# An antibody Fv on a Branchiibius polyketide cyclase

What does this target ask of a binder? The target is a polyketide cyclase from Branchiibius, possibly one domain of it. The binder is an antibody Fv, a heavy and a light variable domain. Numbering runs sequentially along each chain.

Target: MRRQVAVRGDAPLEVAWHRYVDLDAWPDWSPQIRGVLCDQRTLAPGLRGTVQGLLGVGVPFEVLSVDTAARQWVWRASLLGSAVEMTHLLRTDGDQTVATLIAEGPAIVVLPYLPLATVALGRLTRA

Starting design: VH: EVQLQQSGAELVRPGASVKLSCTTSGFTSTIPIIHWVKQRPEQGLEWIGRLNLLSGIAKYDPKFQGKATITVDTSSNTAYLHLSSLTSEDTAVYYCDGPPTRGAMQYWGPGTSVTVSS VL: DIVMTQSPSSLTVTTGEKVTMTCKSSQSLTDPYIGLNFLTWYQQKPGQSPKLLIYWGSTRASGVPDRFTGSGSGTDFTLSISGVQAEDLAVYYCQNNIQYPRTFGAGTKLELK

The two are predicted to dock like this:
């Protein structure tokens, strides 16, 4: 299953981008993330780690690509024993930033994730 | 190629404050995270904290909360370490560590010596 | 906070010898999901800034000679130097990279006779 959500907000594009790039910032905008186990704190291709979710749930991940010029990055997470691939894009639209997430994986994982992702992207793009 | 430049040695009195700088250059894929490390004479390394140069978000060792504040000047890619209420225990060399590459912190500044004496 | 304990505090050796030093953490530095060891070794030569030596417990940084070997997992890690050379005179520090604060060990000082 492949689904897309897009959210716009007033944060400058560069501010929203560094919220993706700084793994220590993820808990500040994503309410389902308590922290990230990773020895690097800056987003990079091939980066591997574990997202620390609610109730002590760990989510292994790998960053597949980071394209700073295109403001796009792709990662894969293992949720409920299934891989979900997530593509993140940022673009400007007038004075606002539009954050797009494309999620691909089993429907049982993707569909419940979309509302949570929508909330998180609202916080990512908030000034 | 990649360089971290730190401000010069400081001689200061107890109770004063000091502001140390760390400027990055030569980065082609800017990784905007700077760490600060303290090394007292005849002692080991102590991690103070880190700063994201773009967001201004810092994380600290609890031992340094109230003592150290890390800030950024976004226009110059310069991080600052502010040390307050200086005592003799603050006499040390302070290193900034440049943006980490995959798996490691590769780039260390030359260090700034701070001497606190009456 | 994770306490990092290094031993011995110092070693005196001659060139050509093999040395081994240890780093023990108060909590596991191994991610139980992906198996990575979040332990870093640094070398600090006299009068110099620290230099990255080993990351992920066993991976040599760029430019680090093959005589440096990192090993271990969980709470117990080892740095070995086979065939110590004069330029290896330094203090060696381990650091936890699994959580904040990123605590260091007290160091192992390598001296040459």

How does the starting design sit? Heavy R50 forms salt bridges with target D22 and D24, and heavy N52 hydrogen-bonds to D22. Heavy L54 rests against H18. Light D31, Y33, I34 and F38 cover a strand surface around L37, G49, T50, G58 and P60, while light Y100 hydrogen-bonds to D24. Light R102 lies close to R41, a like charge.

Both the structures and the outcomes below are computed at the binding interface, not measured. Each variant is compared with the incumbent, the best design so far.

## 1. Heavy I31V and heavy R50L

Heavy I31 (CDR-H1) lightly touches T42. Heavy R50 (CDR-H2) bridges D22 and D24. Is predicted binding to the target lower or higher after these mutations?

Prediction: Lower. The incumbent stays. The modelled complex is too uncertain to read new contacts. Leucine has no charge to pair with the two aspartates, which probably hurts, though I31V changes too.

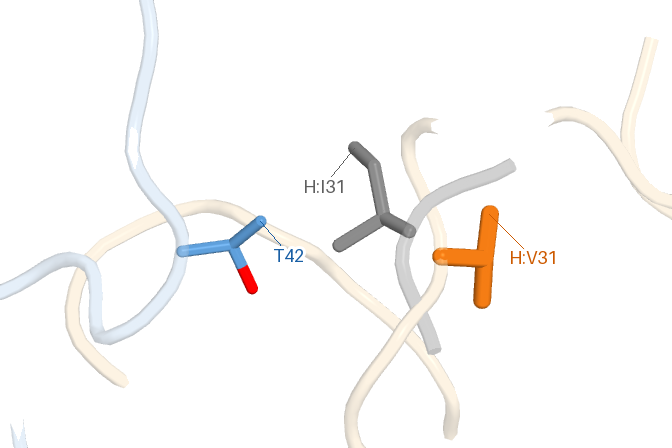
Heavy I31V near target T42 (blue), old side chain gray and new one orange, with the variant laid onto the earlier design's pose. These views use one predicted model apiece and draw its polar contacts as dashes; the discussion ignores those that don't recur across predictions.

## 2. Light D31N and light Y33H

Both residues are in CDR-L1. D31 contacts L37 and hydrogen-bonds to T50; Y33 lies against T50, G58 and P60. Do these mutations sacrifice predicted binding strength?

Prediction: Yes, strength is sacrificed, and the incumbent is kept. The variant's placement is unreliable, so its contacts are unknown. Histidine offers a smaller ring than tyrosine, which may cover this surface less well; the pair does not separate the two effects.

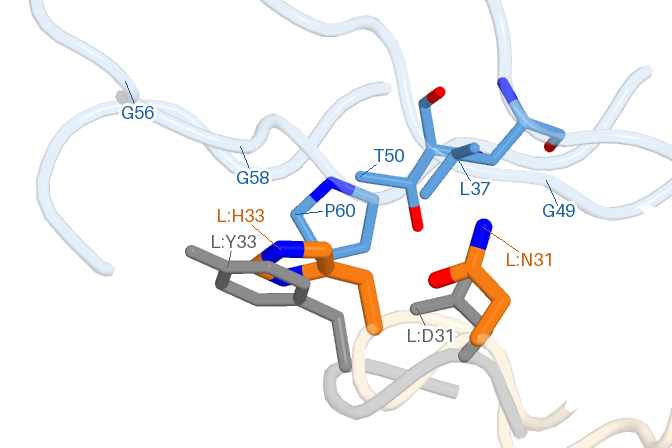
Light Y33H and D31N, with target L37, T50, G58 and P60 among the residues drawn, laid onto the earlier design's pose.

## 3. Heavy R102K and light D31Y

Heavy R102 (CDR-H3) lies against Q40. Light D31 again contacts L37 and T50. Where does the variant land relative to the incumbent in predicted binding?

Prediction: Below it, so neither mutation is carried forward. No dependable new contacts emerge. Heavy R102K keeps its positive charge, while light D31Y swaps a small acid for a bulky ring, a plausible source of trouble beside T50.

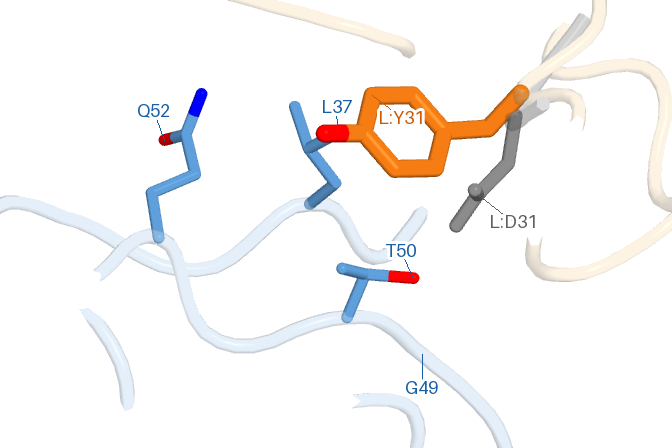
Light D31Y, with target L37, G49, T50 and Q52 drawn, laid onto the earlier design's pose.

## 4. Heavy G103D and light Y33R

Heavy G103 (CDR-H3) grazes D39 and Q40. Light Y33 covers T50, G58 and P60. Is predicted binding lower or higher with both mutations?

Prediction: Lower. The incumbent remains. The model gives no trustworthy arrangement for either new side chain. Heavy D103 would bring a negative charge near D39, likely unfavorable, but light Y33R may contribute as well.

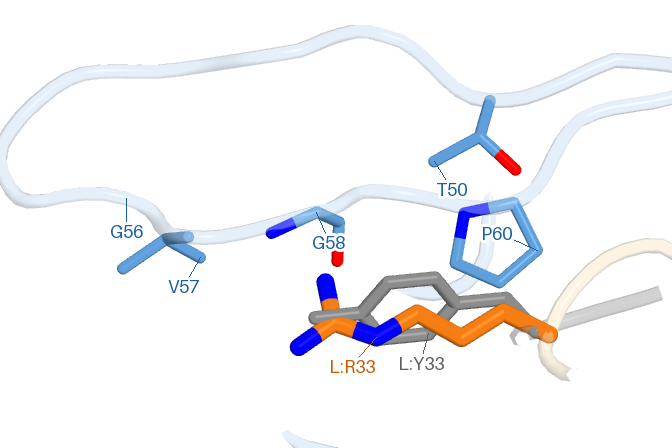
Light Y33R, with target T50, G56, V57, G58 and P60 drawn, laid onto the earlier design's pose.

## 5. Heavy T101V and light F38Y

Heavy T101 (CDR-H3) has only a slight contact with Q40. Light F38 (CDR-L1) lies against L37 and C38. Does this variant sacrifice predicted binding strength?

Prediction: No, strength improves, and by a large margin. Both mutations enter the new incumbent. Light Y38 keeps L37 and C38 and adds D39; heavy V101 has no lasting target contact, and heavy I57 now meets A25. Tyrosine keeps the aromatic ring and adds a polar hydroxyl, which may suit this mixed patch, but the gain belongs to the pair.

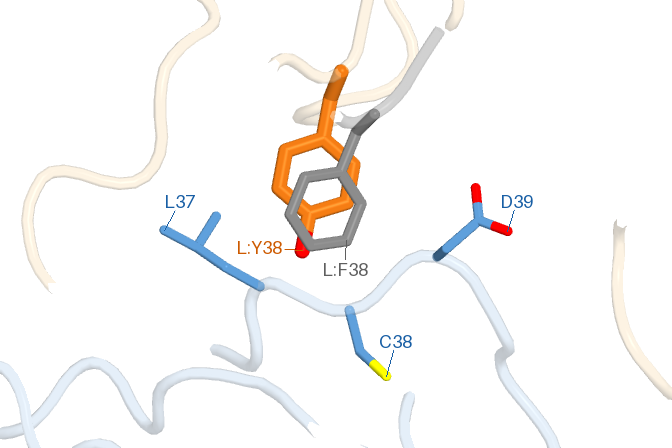
Light F38Y beside target L37, C38 and D39.

## 6. Heavy I33L and heavy S55N

Heavy I33 (CDR-H1) rests on R41. Heavy S55 (CDR-H2) touches D22 and hydrogen-bonds to it. Where does this variant land relative to the incumbent in predicted binding?

Prediction: Far below it. The incumbent stands. The new side chains cannot be placed with confidence. Both replacements are chemically modest, and the contacts do not explain so large a loss.

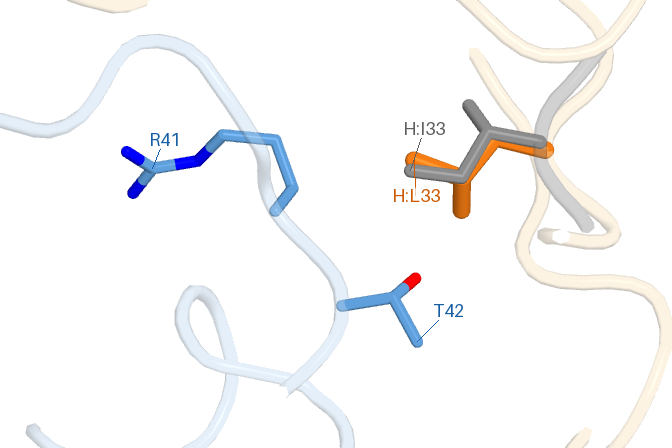
Heavy I33L near target R41 and T42, laid onto the earlier design's pose.

## 7. Heavy I57D and light D31N

Heavy I57 (CDR-H2) meets A25 on a target helix. Light D31 contacts L37 and hydrogen-bonds to T50. Is predicted binding lower or higher after the change?

Prediction: Much lower, leaving the incumbent in place. The new interface is unresolved. D24 and D28 are on the same helix as A25, so heavy D57 probably adds repulsion; light D31N may add its own cost.

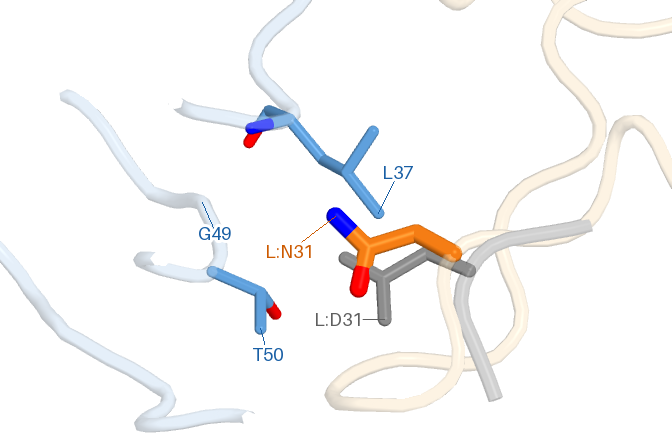
Light D31N, with target L37, G49 and T50 drawn, laid onto the earlier design's pose.

## 8. Heavy I57Y and light Y33F

Heavy I57 touches A25. Light Y33 covers T50, G58 and P60, and hydrogen-bonds to the backbone of G58. Do these mutations sacrifice predicted binding strength?

Prediction: Yes, a great deal, and the incumbent is retained. Heavy Y57 reaches D22, D24 and A25 and hydrogen-bonds to D28. Heavy R102 and G103 also gain contacts with D39. Yet light F33 keeps only T50 and G58. Without its hydroxyl, phenylalanine cannot make the old hydrogen bond, a possible part of the loss.

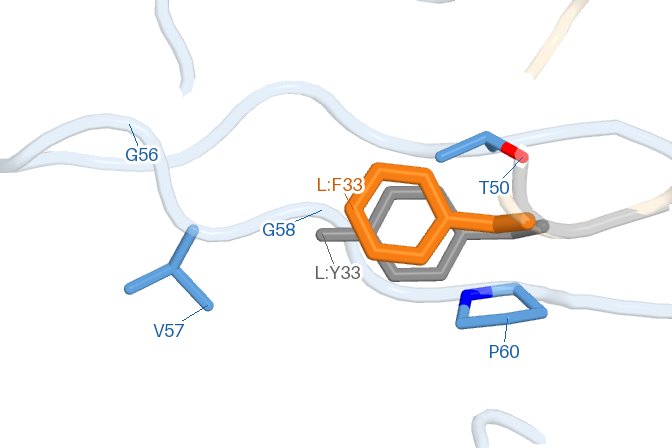
Light Y33F, with target T50, G56, V57, G58 and P60 drawn.

## 9. Light D31S and light Y33F

Light D31 contacts L37 and hydrogen-bonds to T50. Its neighbor Y33 covers T50, G58 and P60, with a hydrogen bond to the G58 backbone. Where does the variant land relative to the incumbent in predicted binding?

Prediction: Far below it; nothing is carried forward. The computed pose is too doubtful to assign contacts. Serine loses the acid's charge and phenylalanine loses the hydroxyl, so polar interactions may suffer at both positions.

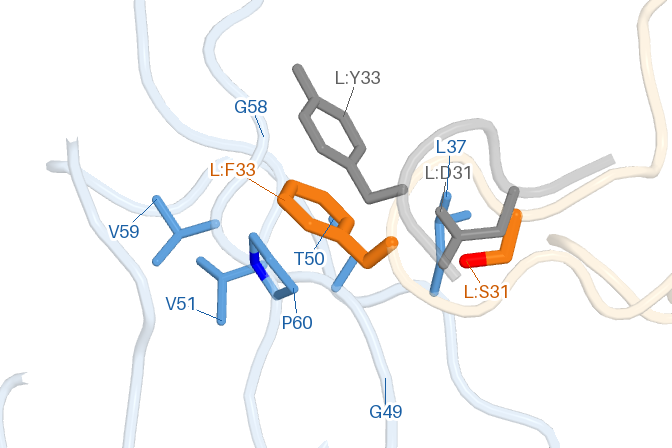
Light Y33F and D31S, with target L37, T50, G58 and P60 among the residues drawn, laid onto the earlier design's pose.

## 10. Heavy P32L and light D31N

Heavy P32 (CDR-H1) makes slight contact with T42. Light D31 holds its place by L37 and T50. Is predicted binding lower or higher with this pair?

Prediction: Much lower. The incumbent is unchanged. No reliable contacts can be reported. Asparagine is close to aspartate in size but uncharged; no positively charged partner is seen, so the contacts leave the loss largely unexplained.

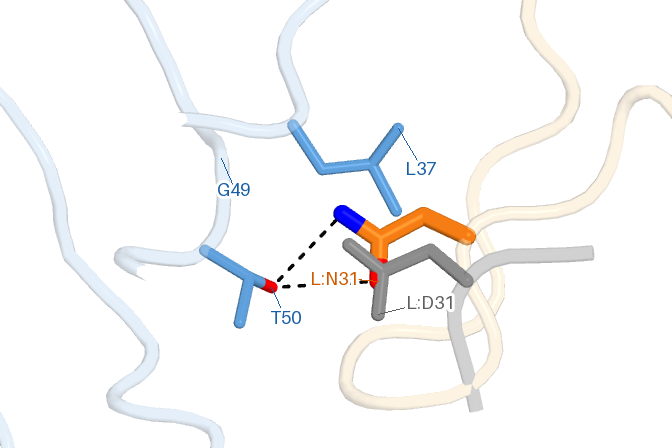
Light D31N beside target L37, G49 and T50.

## 11. Light Y38I and light Y100R

Light Y38 (CDR-L1) lies against L37, C38 and D39. Light Y100 (CDR-L3) touches D24 and hydrogen-bonds to it. Does this variant sacrifice predicted binding strength?

Prediction: Yes, heavily, so the incumbent keeps both tyrosines. The replacement contacts remain undetermined. Isoleucine lacks tyrosine's ring and hydroxyl, a likely cost. Arginine could in principle pair with D24, so charge alone does not explain the result.

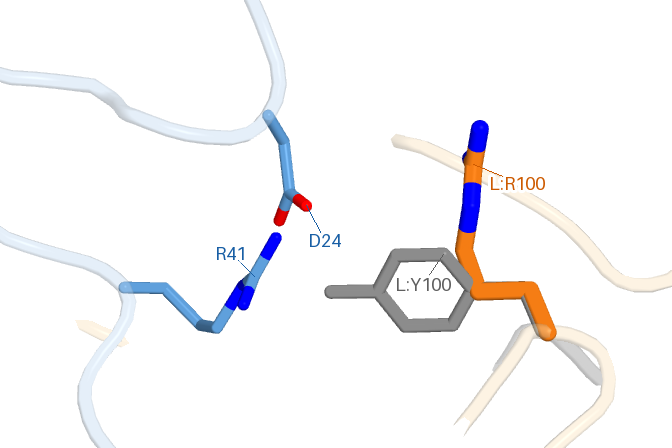
Light Y100R near target D24 and R41, laid onto the earlier design's pose.

## 12. Heavy I57Y and light Y100L

Heavy I57 touches A25, and light Y100 both contacts and hydrogen-bonds to D24. Where does the variant land relative to the incumbent in predicted binding?

Prediction: Far below it, with no change of incumbent. Heavy Y57 meets A25 and D28 and hydrogen-bonds to the D28 backbone, but light L100 only brushes D24. Heavy N52 loses contact with D22, as does light I34 with G49. Leucine cannot replace tyrosine's hydrogen bond to the acid, which may outweigh the new heavy-chain contacts.

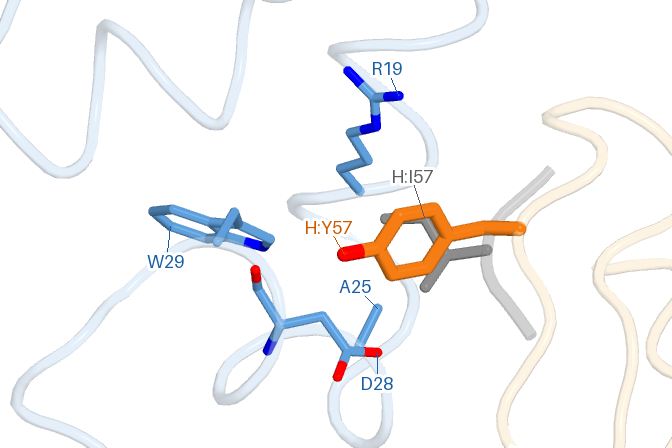
Heavy I57Y, with target R19, A25, D28 and W29 drawn and the old binder laid onto the new pose.

## 13. Heavy L54M and heavy I57K

Heavy L54 (CDR-H2) makes a hydrogen bond to H18 through its own backbone. Heavy I57 lies on A25. Is predicted binding lower or higher after these mutations?

Prediction: Higher. Both mutations enter the new incumbent. The pose shifts: heavy M54 rests on H18, while K57 has no stable target contact. Light Y33 gains L37 and a hydrogen bond to the G56 backbone, but gives up P60 and its G58 hydrogen bond. Light I34 gains P60; light I98 loses L37. A positive charge near the acidic helix may help, though the shift and the pairing obscure the cause.

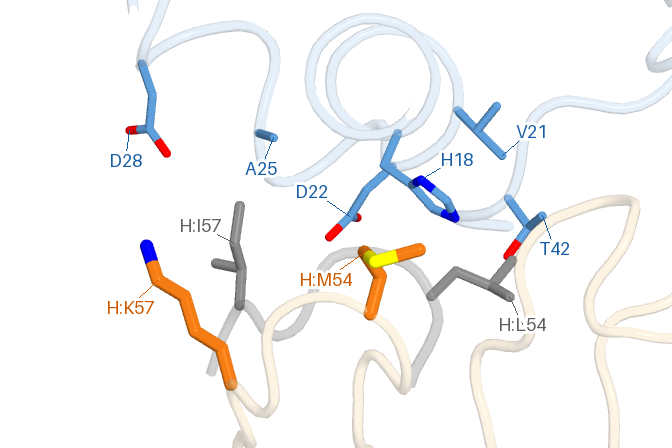
Heavy L54M and I57K, with target H18, D22, A25 and D28 among the residues drawn.

## 14. Light L36F and light Y100A

Light L36 (CDR-L1) lies against R48. Light Y100 contacts D24 and hydrogen-bonds to it. Do these mutations sacrifice predicted binding strength?

Prediction: Yes, by a wide margin; the incumbent stays. The resulting contacts are not dependable. Alanine removes both the ring and the hydroxyl that serve D24, a probable cost, but L36F is not tested separately.

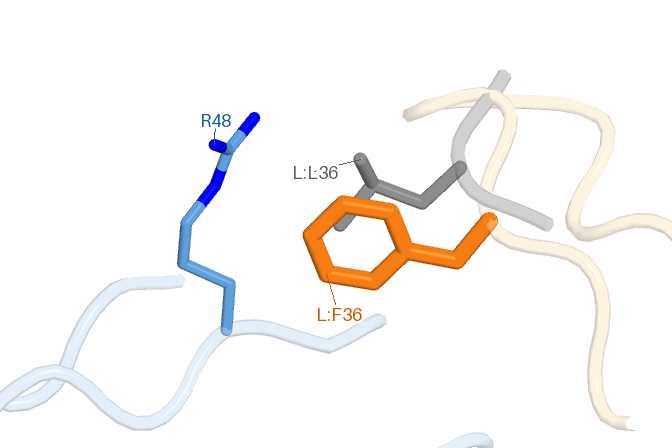
Light L36F beside target R48.

## 15. Light Y33F and light Y100F

Light Y33 touches L37, T50 and G58 and hydrogen-bonds to the G56 backbone. Light Y100 contacts and hydrogen-bonds to D24. Where does this variant land relative to the incumbent in predicted binding?

Prediction: Far below it, and the tyrosines remain. F33 still touches T50 and G58 but loses L37 and the hydrogen bond; F100 still touches D24 without hydrogen-bonding. Each mutation keeps the ring and removes the hydroxyl, so lost polar contacts are the likely reason, with their shares unknown.

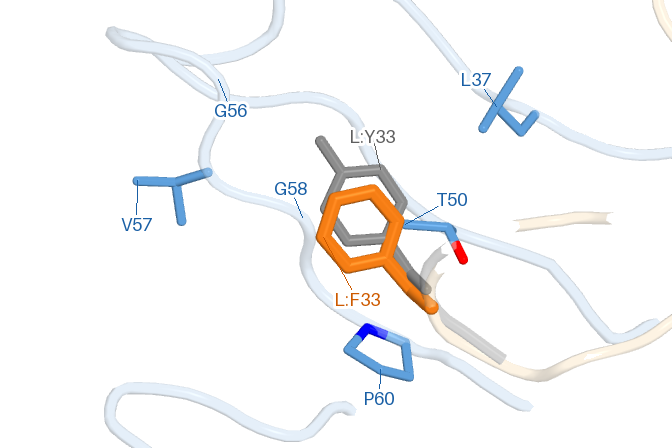
Light Y33F, with target L37, T50, G56, V57, G58 and P60 drawn.

## 16. Heavy N52G and light N97R

Heavy N52 (CDR-H2) hydrogen-bonds to D22. Light N97 (CDR-L3) rests on D39. Is predicted binding lower or higher with both mutations?

Prediction: Higher. Both mutations join the incumbent. Light R97 forms a salt bridge with D39 and hydrogen-bonds to its backbone. Heavy G52 scarcely reaches D22, but heavy S55 now hydrogen-bonds there, and M54 gains E14. Heavy K59 loses D24, and light Y33 loses L37. Arginine's charge suits D39, a plausible benefit, though the pair shares the credit.

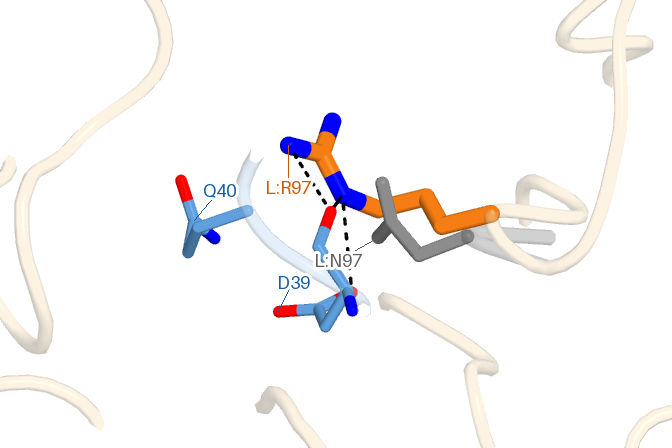
Light N97R near target D39 and Q40.

## The overall best

The last incumbent is the overall best, predicted to bind far better than the starting design. It carries heavy N52G, L54M, I57K and T101V, with light F38Y and N97R. In its confident modelled interface, heavy K57 forms a salt bridge with D28.

Final design: VH: EVQLQQSGAELVRPGASVKLSCTTSGFTSTIPIIHWVKQRPEQGLEWIGRLGLMSGKAKYDPKFQGKATITVDTSSNTAYLHLSSLTSEDTAVYYCDGPPVRGAMQYWGPGTSVTVSS VL: DIVMTQSPSSLTVTTGEKVTMTCKSSQSLTDPYIGLNYLTWYQQKPGQSPKLLIYWGSTRASGVPDRFTGSGSGTDFTLSISGVQAEDLAVYYCQNRIQYPRTFGAGTKLELK

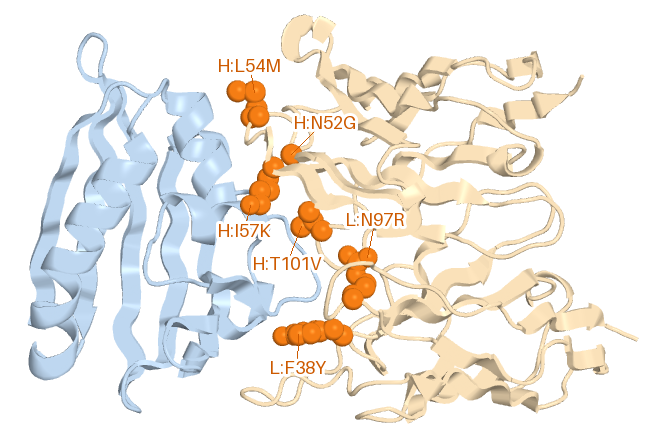
The whole final complex, target pale blue and binder pale orange, with the side chains that differ from the start as orange spheres.

## What does this target want from a binder?

The predictions favor positive charge facing the target's acids: heavy R50 at D22 and D24, heavy K57 at D28, and light R97 at D39. Heavy S55 adds a polar contact at D22, while heavy M54 supplies a flexible nonpolar side chain by E14, V15 and H18.

On the light chain, they favor tyrosine at 33, 38 and 100, where a ring and a hydroxyl can both serve. They also favor keeping D31 beside L37 and T50: asparagine, tyrosine and serine all appear in losing pairs, though its separate effect is unproven.

What is best avoided? Chiefly, losing the charge at heavy R50, placing an acid at heavy 57, or stripping the hydroxyls from light Y33 and Y100. More contact is not enough: heavy Y57 gains contacts in variants that still lose. Because every variant pairs two mutations, these are leanings, not isolated effects.